The target was a stress-response A/B barrel domain-containing protein from Bacillota.

Target sequence: MKHLIIVKFKENVWARESEASREMLADIREIFDRTQQIEGVHTVNIYENVTPRPNRHDLMIEMEMDPEALPVYDASAAHQEWKAKYGDAIQSKTIFDYE

Starting antibody Fv, numbered sequentially along each chain: VH: QVQLVQSGAEVKKPGSSVKVSCKASGGTSKEYTISWVRQAPGQGLEWMGWILLGYGGTNYAQKFQGRVIITADESSNTAYMELNSLKSEDTAVYYCAKFARVYNEYSGRSSLVGLGIWGQGTMVTVSS VL: DIVLTQTPLSLPVSLGDQASISCRSSQSYVDSAGNIEVHWYLQKPGQSPKLLIYKVSNRLSGVPDRFSGSGSGTDFTLKISRVEAEDLGVYFCSQRDKKFHRTFGAGTKLELK

Modelled complex:
């Protein structure tokens, strides 16, 4: 299963070229890299939007996992840290799960 | 690089409980799984359950559900296995173990494989 | 839970012999990444188990190439092309199910003669 987390940050939070956003991405990457310690989480990739056009989100986090790992991930310290650090900074979040 | 050191041998009476400790050292990750596996004298291996350190989530083998409690103290990197209502059949060596990780240099990723790091074992004897 | 049946339970050999150990599971399991979570362990007398082969056929780093694993579905085999004294002990197969529960075979004792 692919678990996609597609996010758009609030106004003035994310600017791809900015040093602050580069540091923020590095922190998000470290948080999600730790999810690979969960049995059944196979890969984690983070993709940035590269097209500066309307109707785009900022990041896509792609997790490949066994479906049975999703509740373990939901309760994980990495997931709680993601929500605690960045939950209030997110304007829009879309979850998409596929095979 | 990770080492697992367990508490010493214990002698227990039937109906009592035992709590075995497993201290992890030498690792850099804050979030990983510790499994517990037991072996009765002259017998095979039985997986009892695991705990995911970092948030305390547990998974128990059906045979031990309701009798085993696996916990952790993150400040000391120590996992605990408590087995209640002991019987003579619970006489065994109790191991803690951690998954091995294999790094794929072509993809830059690692994956968890079988139990590659084991503690030295803790003998628990249950006798009347 | 998945039941693993190992055969034989005792395997007498001379040094230099080829050894073959079978592990049959009560049900197949393949994870979402296509892995078959069948592993092989060696336990020498007085020691903790050691992982040898992971995911059917992959040797862990430091395991000699005389060890090979194979299989699919419910039938798995560990082979030792030329048994050495350090290979003596009890071999266990293990399998994980979709709920992350794991079971072990009863073991195969590899012993001289």
């Amino acid at each position: 299963m692919k678990h996609l987390i597609i996010v758009k940050f609030k106004e003035n939070v994310w600017a791809r070229e900015s040093e602050a956003s580069r540091e923020m991405l590095a922190d998000i990457r470290e948080i999600f890299d730790r999810t690979q310690q969960i049995e059944g989480v196979h890969t984690v990739n983070i993709y940035e939007n590269v097209t500066p056009r309307p109707n785009r989100h900022d990041l896509m986090i792609e997790m490949e996992m066994d479906p049975e790992a999703l509740p373990v991930y939901d309760a994980s310290a990495a997931h709680q840290e993601w929500k605690a650090k960045y939950g209030d900074a997110i304007q829009s979040k879309t979850i998409f799960d596929y095979e | 690089q990770v080492q697992l050191v367990q508490s010493g041998a214990e002698v227990k009476k039937p109906g009592s409980s035992v709590k075995v400790s497993c201290k992890a050292s030498g690792g850099t990750s804050k979030e990983y799984t510790i499994s517990w596996v037991r072996q009765a004298p002259g017998q095979g291996l039985e997986w009892m359950g695991w705990i995911l350190l970092g948030y305390g989530g547990t998974n128990y083998a059906q045979k031990f559900q309701g009798r085993v409690i696996i916990t952790a103290d993150e400040s000391s990197n120590t996992a605990y296995m408590e087995l209640n209502s002991l019987k003579s059949e619970d006489t065994a060596v109790y191991y803690c173990a951690k998954f091995a990780r294999v790094y794929n240099e072509y993809s830059g990723r690692s994956s968890l494989v079988g139990l590659g790091i084991w503690g030295q074992g803790t003998m628990v004897t249950v006798s009347s | 839970d998945i039941v693993l049946t190992q055969t034989p339970l005792s395997l007498p050999v001379s040094l230099g012999d080829q050894a073959s150990i079978s592990c049959r599971s009560s049900q197949s399991y393949v994870d979402s990444a296509g892995n078959i979570e069948v592993h092989w362990y060696l336990q020498k007398p007085g020691q903790s188990p050691k992982l040898l082969i992971y995911k059917v056929s992959n040797r862990l780093s430091g395991v000699p190439d005389r060890f090979s694993g194979s299989g699919s579905g419910t039938d798995f085999t560990l082979k030792i092309s030329r048994v050495e004294a350090e290979d003596l002990g009890v071999y266990f197969c293990s399998q994980r199910d979709k709920k992350f529960h794991r079971t072990f075979g009863a073991g195969t004792k590899l012993e001289l003669k």

Every structure and binding outcome described here came from computational prediction, not from measurement.

The first variant was light S32F + N35T + R102Y. In the parent, initially the starting design, light Ser32 hydrogen-bonded to target Met65 and Asp66, light Asn35 grazed target His42, and light Arg102 formed a salt bridge with target Glu39. Binding was expected to be about the same, so the parent stayed. The antibody sat differently: light Phe32 met target Met1 and Leu70, light Thr35 made no steady contact, and light Tyr102 hydrogen-bonded to target Glu68. The new contacts may have offset the lost ones.

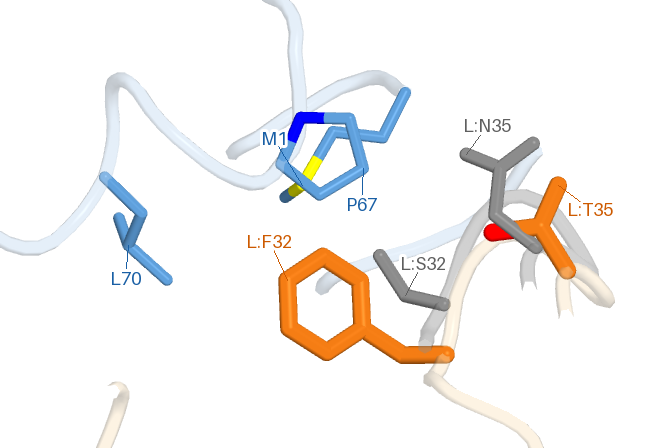
Light S32F + N35T near target Met1, Pro67 and Leu70, with the old binder overlaid on the new pose, old side chains gray, new ones orange and target residues blue. The close-ups each come from a single predicted structure, whose polar contacts are dashed; the text goes by what most predictions agree on, which may be fewer bonds.

Heavy L52N with light D31L + R96G came next. Heavy Leu52 skimmed target Gln37, Ile38 and Val72, light Asp31 lay near the like-charged target Asp66, and light Arg96 formed salt bridges with target Glu39 and Asp66. The variant was expected to be a much weaker binder and had no reliable pose. Losing the arginine probably outweighed any relief from charge repulsion.

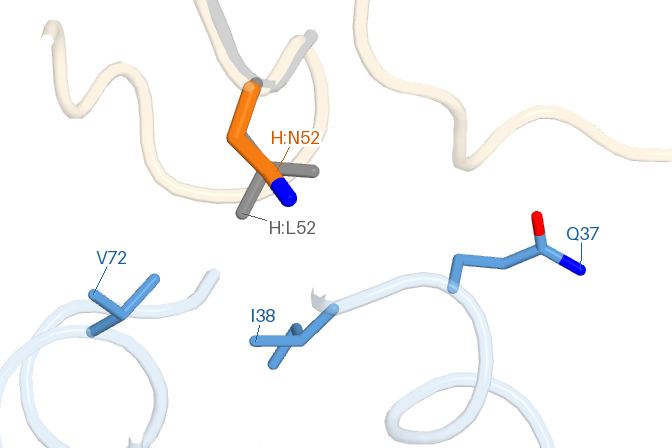
Heavy L52N by target Gln37, Ile38 and Val72, in the parent's pose.

Heavy S29D + R101L with light A33S altered two heavy residues at the fringe of target Gln37 and a light alanine resting on target His42. Expected binding hardly moved, and the parent was kept. Heavy Asp29 hydrogen-bonded to target Gln37, heavy Leu101 stayed marginal, and light Ser33 added a hydrogen bond to target Glu64. Such peripheral bonds may merely replace bonds to water.

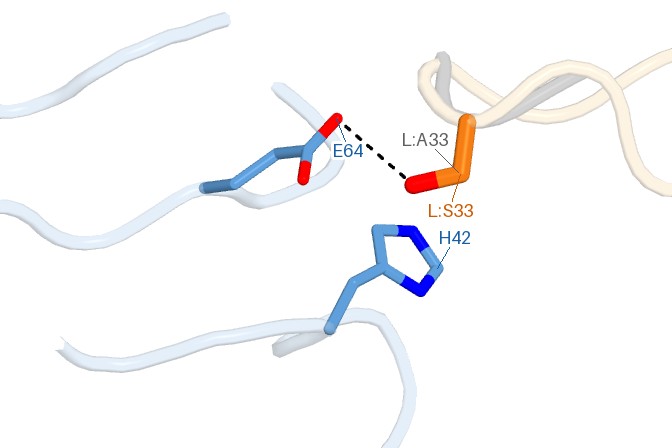
Light A33S with target His42 and Glu64.

In heavy E31M + G56P with light F100L, heavy Glu31 had paired with target Arg34 and bonded to the target Ala77 backbone, while heavy Gly56 had no steady partner. Light Phe100 had covered target Glu39, Gly40, Glu68 and Ala69. A far weaker binder was expected, with no dependable placement. Lost polar bonds, a lost flat ring or a stiffened loop could each have contributed.

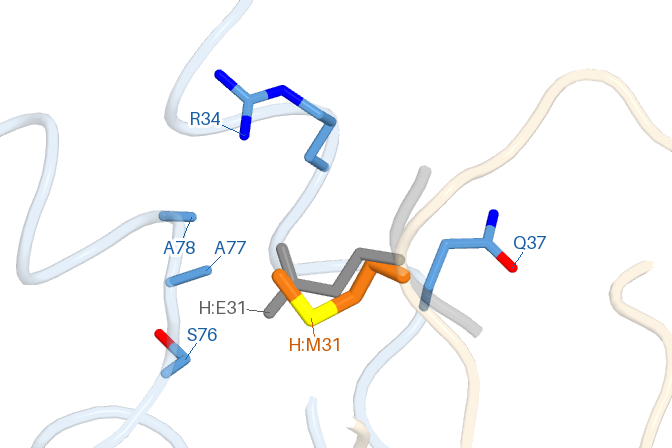
Heavy E31M near target Arg34, Gln37 and Ser76 to Ala78.

Heavy E31W + Y55M with light Y29N also replaced heavy Glu31, along with a heavy tyrosine lying against target Ala75 to Ala77 and a light tyrosine brushing target Asp66. This was expected to be a weaker binder, and its pose was uncertain. Tryptophan may have been too bulky beside target Ala77.

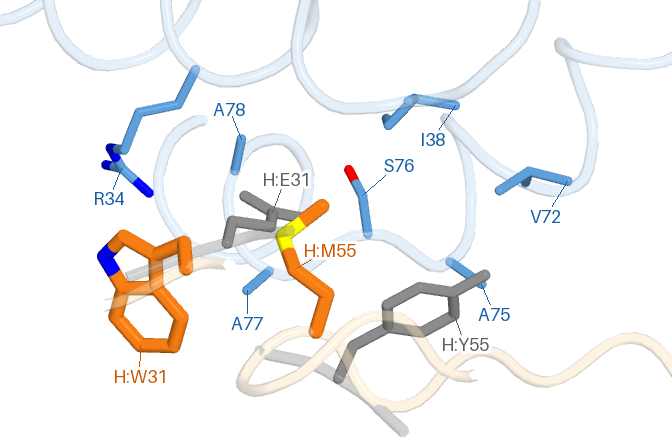
Heavy E31W + Y55M near target Arg34 and Ala75 to Ala78, in the parent's pose.

Heavy E31F with light F100Y replaced the partner of target Arg34 and added a hydroxyl to the ring over target Gly40 and Ala69. The expectation was a much weaker binder, without a trustworthy pose. The hydroxyl may have crowded a close fit, though the edits could not be separated.

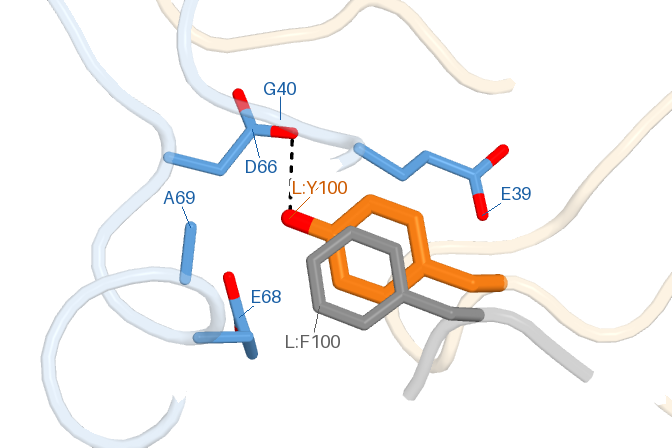
Light F100Y near target Glu39, Gly40, Asp66, Glu68 and Ala69.

Heavy G54N with light R102G changed a glycine just reaching target Ala77 and an arginine paired with target Glu39. The variant was expected to bind far more weakly and could not be placed reliably. Unlike the earlier tyrosine, glycine offered no substitute contact at light 102, and asparagine may have strained the heavy loop.

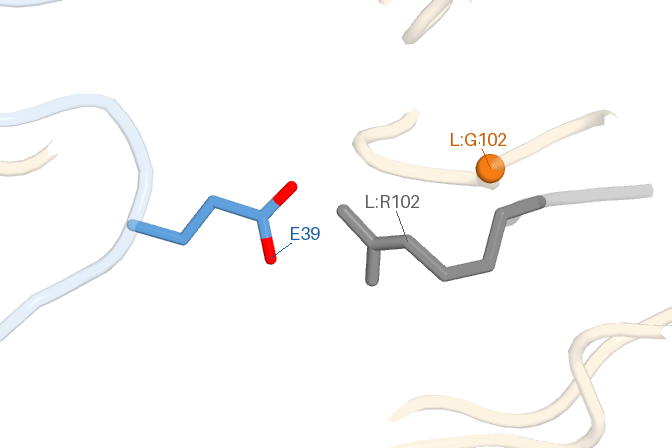
Light R102G beside target Glu39.

Heavy L52F with light F100H enlarged the leucine near target Ile38 and Val72 and swapped the ring covering target Gly40 and Ala69. Again a much weaker binder was expected, with an unresolved pose. Histidine is smaller and more polar than phenylalanine, so it may have covered this patch poorly.

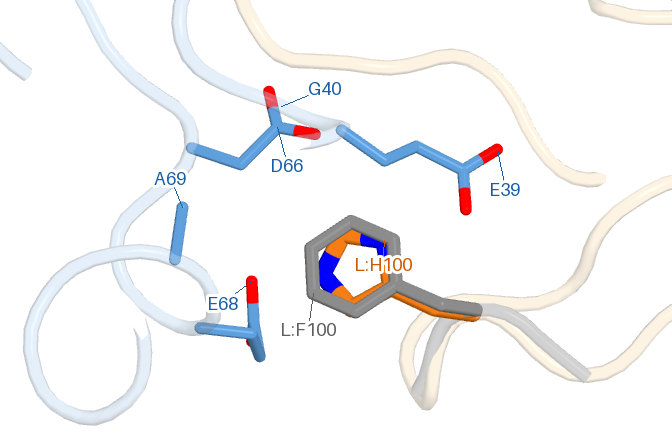
Light F100H near target Glu39, Gly40, Asp66, Glu68 and Ala69, in the parent's pose.

Heavy L52F + G54Q with light R102E enlarged residues bordering target Ile38 and Ala77 and reversed the charge facing target Glu39. Expected binding fell steeply, and no pose was convincing. Repulsion between the glutamates was a likely cause, possibly compounded by crowding in CDR-H2.

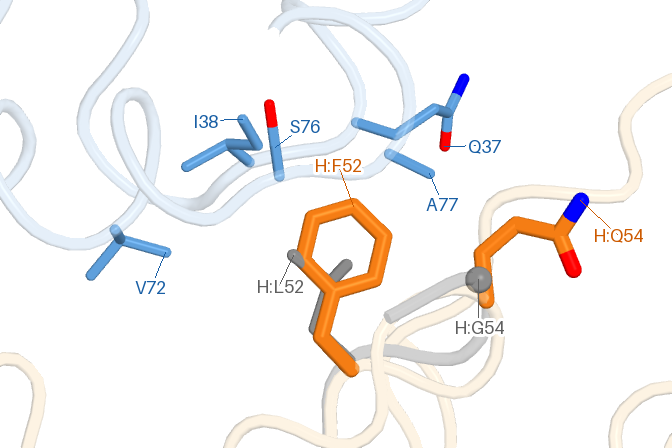
Heavy L52F + G54Q near target Gln37, Ile38, Val72, Ser76 and Ala77, in the parent's pose.

Heavy S29N + R109K involved a serine grazing target Gln37 and an arginine grazing target Gln36, Val44 and Asn45. The variant was expected to be neither stronger nor weaker, and the parent remained. Heavy Asn29 settled against target Gln37, while heavy Lys109 only skimmed target Thr43 to Asn45. Both positions seemed peripheral enough to accept similar side chains.

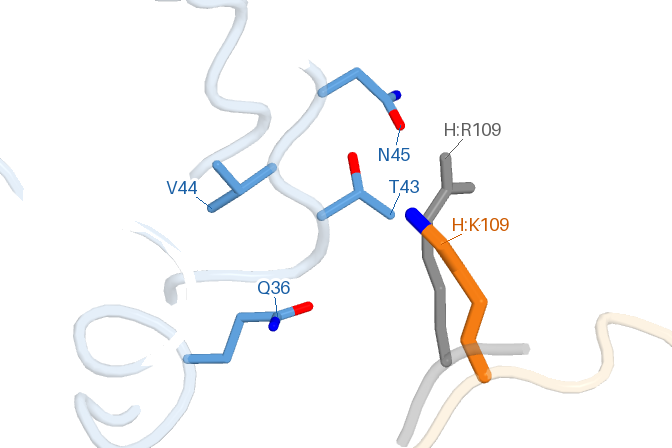
Heavy R109K near target Gln36 and Thr43 to Asn45.

Heavy G57P + R101Q + S110K changed a glycine with no steady contact and two residues at the edges of target Gln37 and Gln36, respectively. It was expected to be a stronger binder and became the parent. Heavy Pro57 rested on target Ala75, and heavy Leu52 now pressed against target Ile38. Heavy Gln101 remained marginal, and heavy Lys110 had no stable partner. Proline may have steadied CDR-H2 while adding nonpolar contact, but it was not tested alone.

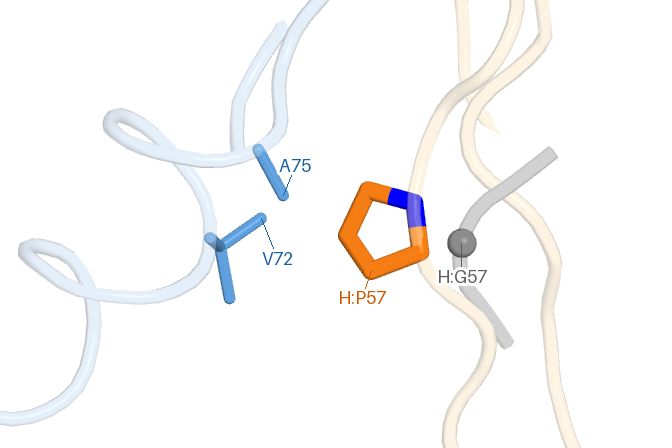
Heavy G57P with target Val72 and Ala75.

Heavy L112W with light R96Y replaced the leucine against target Gln37 and the arginine bridging target Glu39 and Asp66. A far weaker binder than the new parent was expected, with no credible pose. Tyrosine could not supply the positive charge, and tryptophan may not have fitted.

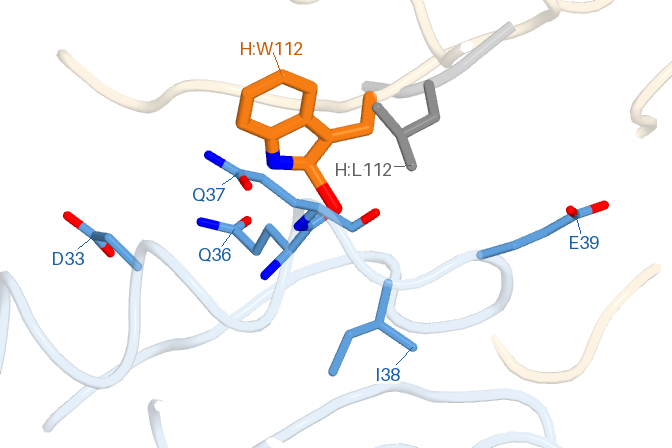
Heavy L112W near target Asp33 and Gln36 to Glu39.

Heavy E31D + Y55G shortened the acid that engaged target Arg34 and the backbone of target Ala77 and Ala78, and removed a ring that by now only brushed target Ala75. This variant was expected to be a stronger binder and was carried forward. Heavy Asp31 kept the salt bridge but not the backbone bonds, and heavy Gly55 lay lightly along target Ala75 to Ala77. Heavy Arg109 gained contact with target Thr43, and light Asp31 with target His42. Less bulk perhaps let the antibody seat more closely.

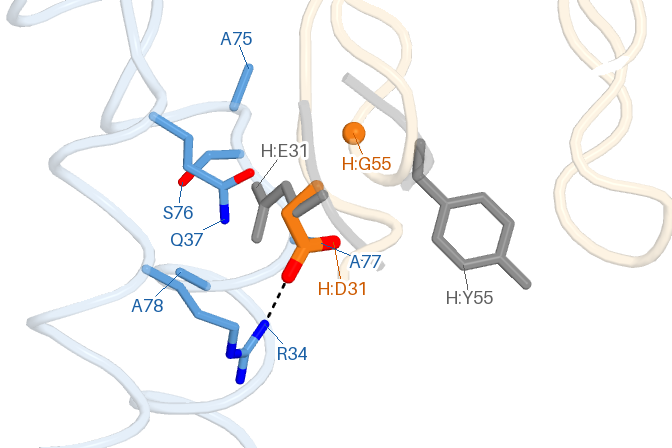
Heavy E31D + Y55G near target Arg34, Gln37 and Ala75 to Ala78.

Heavy D31F + F99L with light H101R replaced the acid paired with target Arg34, a ring against target Glu39 and a histidine with no steady contact. Little change in binding was expected, so the parent stood. Heavy Phe31 lay against target Arg34 and Ala77, heavy Leu99 still met target Glu39, and light Arg101 found no partner. Contacts lapsed between heavy Arg109 and target Asn45, light Asp31 and target His42, and light Arg96 and target Glu39, although that last salt bridge survived. The acid at heavy 31 thus seemed dispensable in this background.

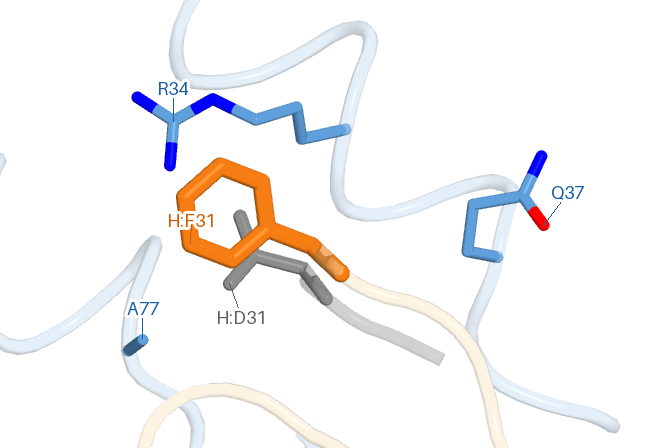
Heavy D31F with target Arg34, Gln37 and Ala77.

Heavy L53V + F99L with light K99V changed the same ring against target Glu39 and two residues lacking steady contacts. The result was expected to be a stronger binder, and it became the parent. Heavy Leu99 kept its contact, and neither valine engaged the target. The heavy Lys30 backbone gained a hydrogen bond to target Gln37 and heavy Asp31 bonded to the target Ala77 backbone, while light Asp31 left target His42. The edited residues' own contacts did not explain the gain, which may have reflected loop shape.

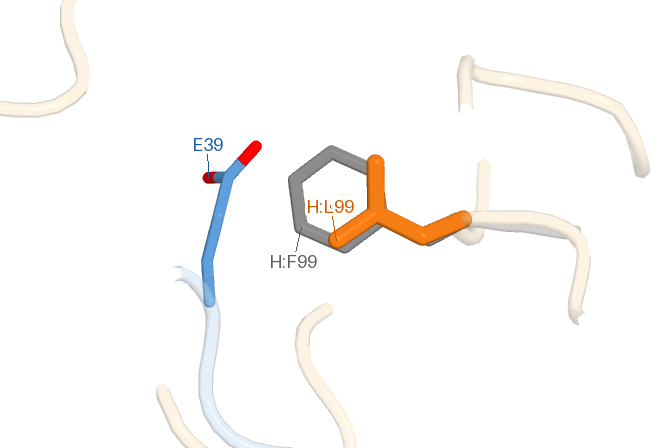
Heavy F99L beside target Glu39.

Heavy S29Q with light K98Y + F100S altered a serine without a steady partner, a lysine against target Glu68 and the ring spanning target Glu39, Gly40, Glu68 and Ala69. A weaker binder was expected. Heavy Gln29 stayed unengaged, and light Tyr98 and Ser100 only grazed target Glu68. Light Ser32 lost bonds to target His42 and the target Asp66 backbone. Light Tyr29 gained bonds to target Asp66 and Glu68, and heavy Asp31 leaned on target Arg34, but these apparently could not replace the ring's broad coverage.

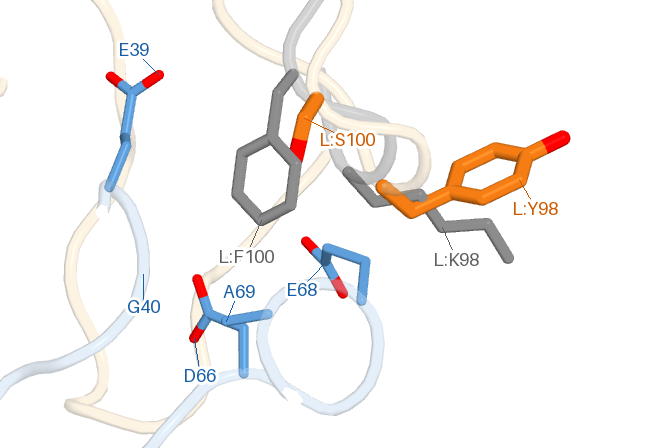
Light K98Y + F100S near target Glu39, Gly40, Asp66, Glu68 and Ala69.

Heavy Y32R with light Y29I + R96G replaced tyrosines brushing target Gln37 and Asp66, respectively, and the arginine paired with target Glu39 and Asp66. It was expected to be a much weaker binder and lacked a reliable pose. As in the other light Arg96 variants, leaving those acids without this partner was the likeliest cause.

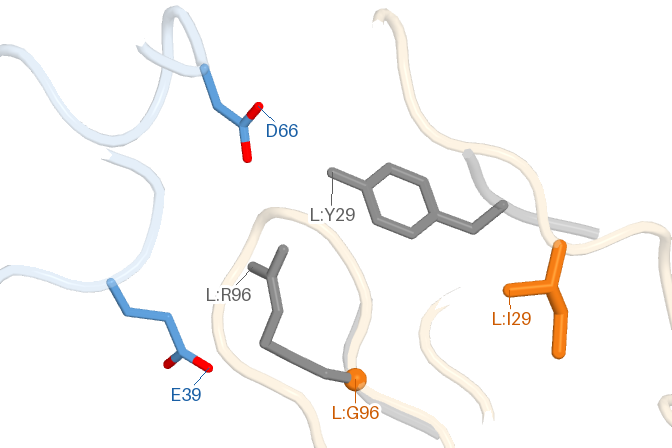
Light Y29I + R96G near target Glu39 and Asp66, in the parent's pose.

The best design carried heavy E31D + L53V + Y55G + G57P + F99L + R101Q + S110K with light K99V. It was expected to be a far stronger binder than the start, and its interface was modelled with confidence.

Final sequence: VH: QVQLVQSGAEVKKPGSSVKVSCKASGGTSKDYTISWVRQAPGQGLEWMGWILVGGGPTNYAQKFQGRVIITADESSNTAYMELNSLKSEDTAVYYCAKLAQVYNEYSGRKSLVGLGIWGQGTMVTVSS VL: DIVLTQTPLSLPVSLGDQASISCRSSQSYVDSAGNIEVHWYLQKPGQSPKLLIYKVSNRLSGVPDRFSGSGSGTDFTLKISRVEAEDLGVYFCSQRDKVFHRTFGAGTKLELK

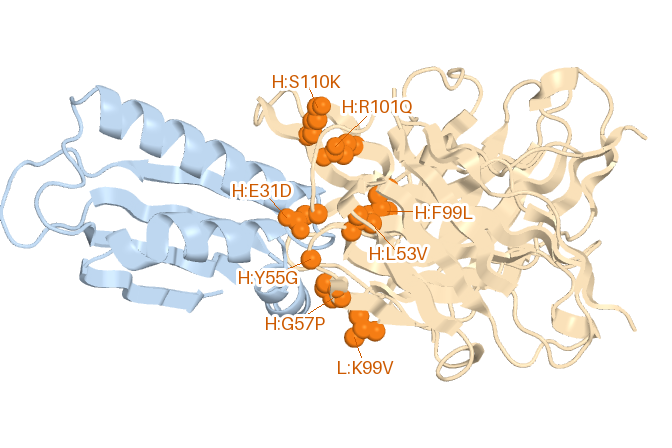
The final complex, with the target pale blue, the binder pale orange and side chains differing from the start as orange spheres.

The predictions favored positive charge facing target Glu39 and Asp66, supplied by light Arg96 and supported at Glu39 by light Arg102. They also favored phenylalanine at light 100 over target Gly40 and Ala69, and a small hydrogen-bonding residue, light Ser32, at target His42, Met65 and Asp66. Every variant replacing light Arg96 or Phe100 was predicted to bind more weakly, though always alongside other edits.

On the heavy chain, the favored design put nonpolar side chains against the target: Trp50 at Val72, Leu52 at Ile38, Pro57 at Ala75, Leu99 at Glu39 and Leu112 along Gln37 to Glu39. Heavy Asp31 bonded to the backbone of target Ala77 and Ala78, with no salt bridge to target Arg34 in the final model, and heavy 55 needed no ring. The predictions argued against glycine or an acid at light 102, replacing heavy Leu52, and enlarging heavy Gly54 or Leu112. Extra hydrogen bonds at the rim did not by themselves promise a stronger binder.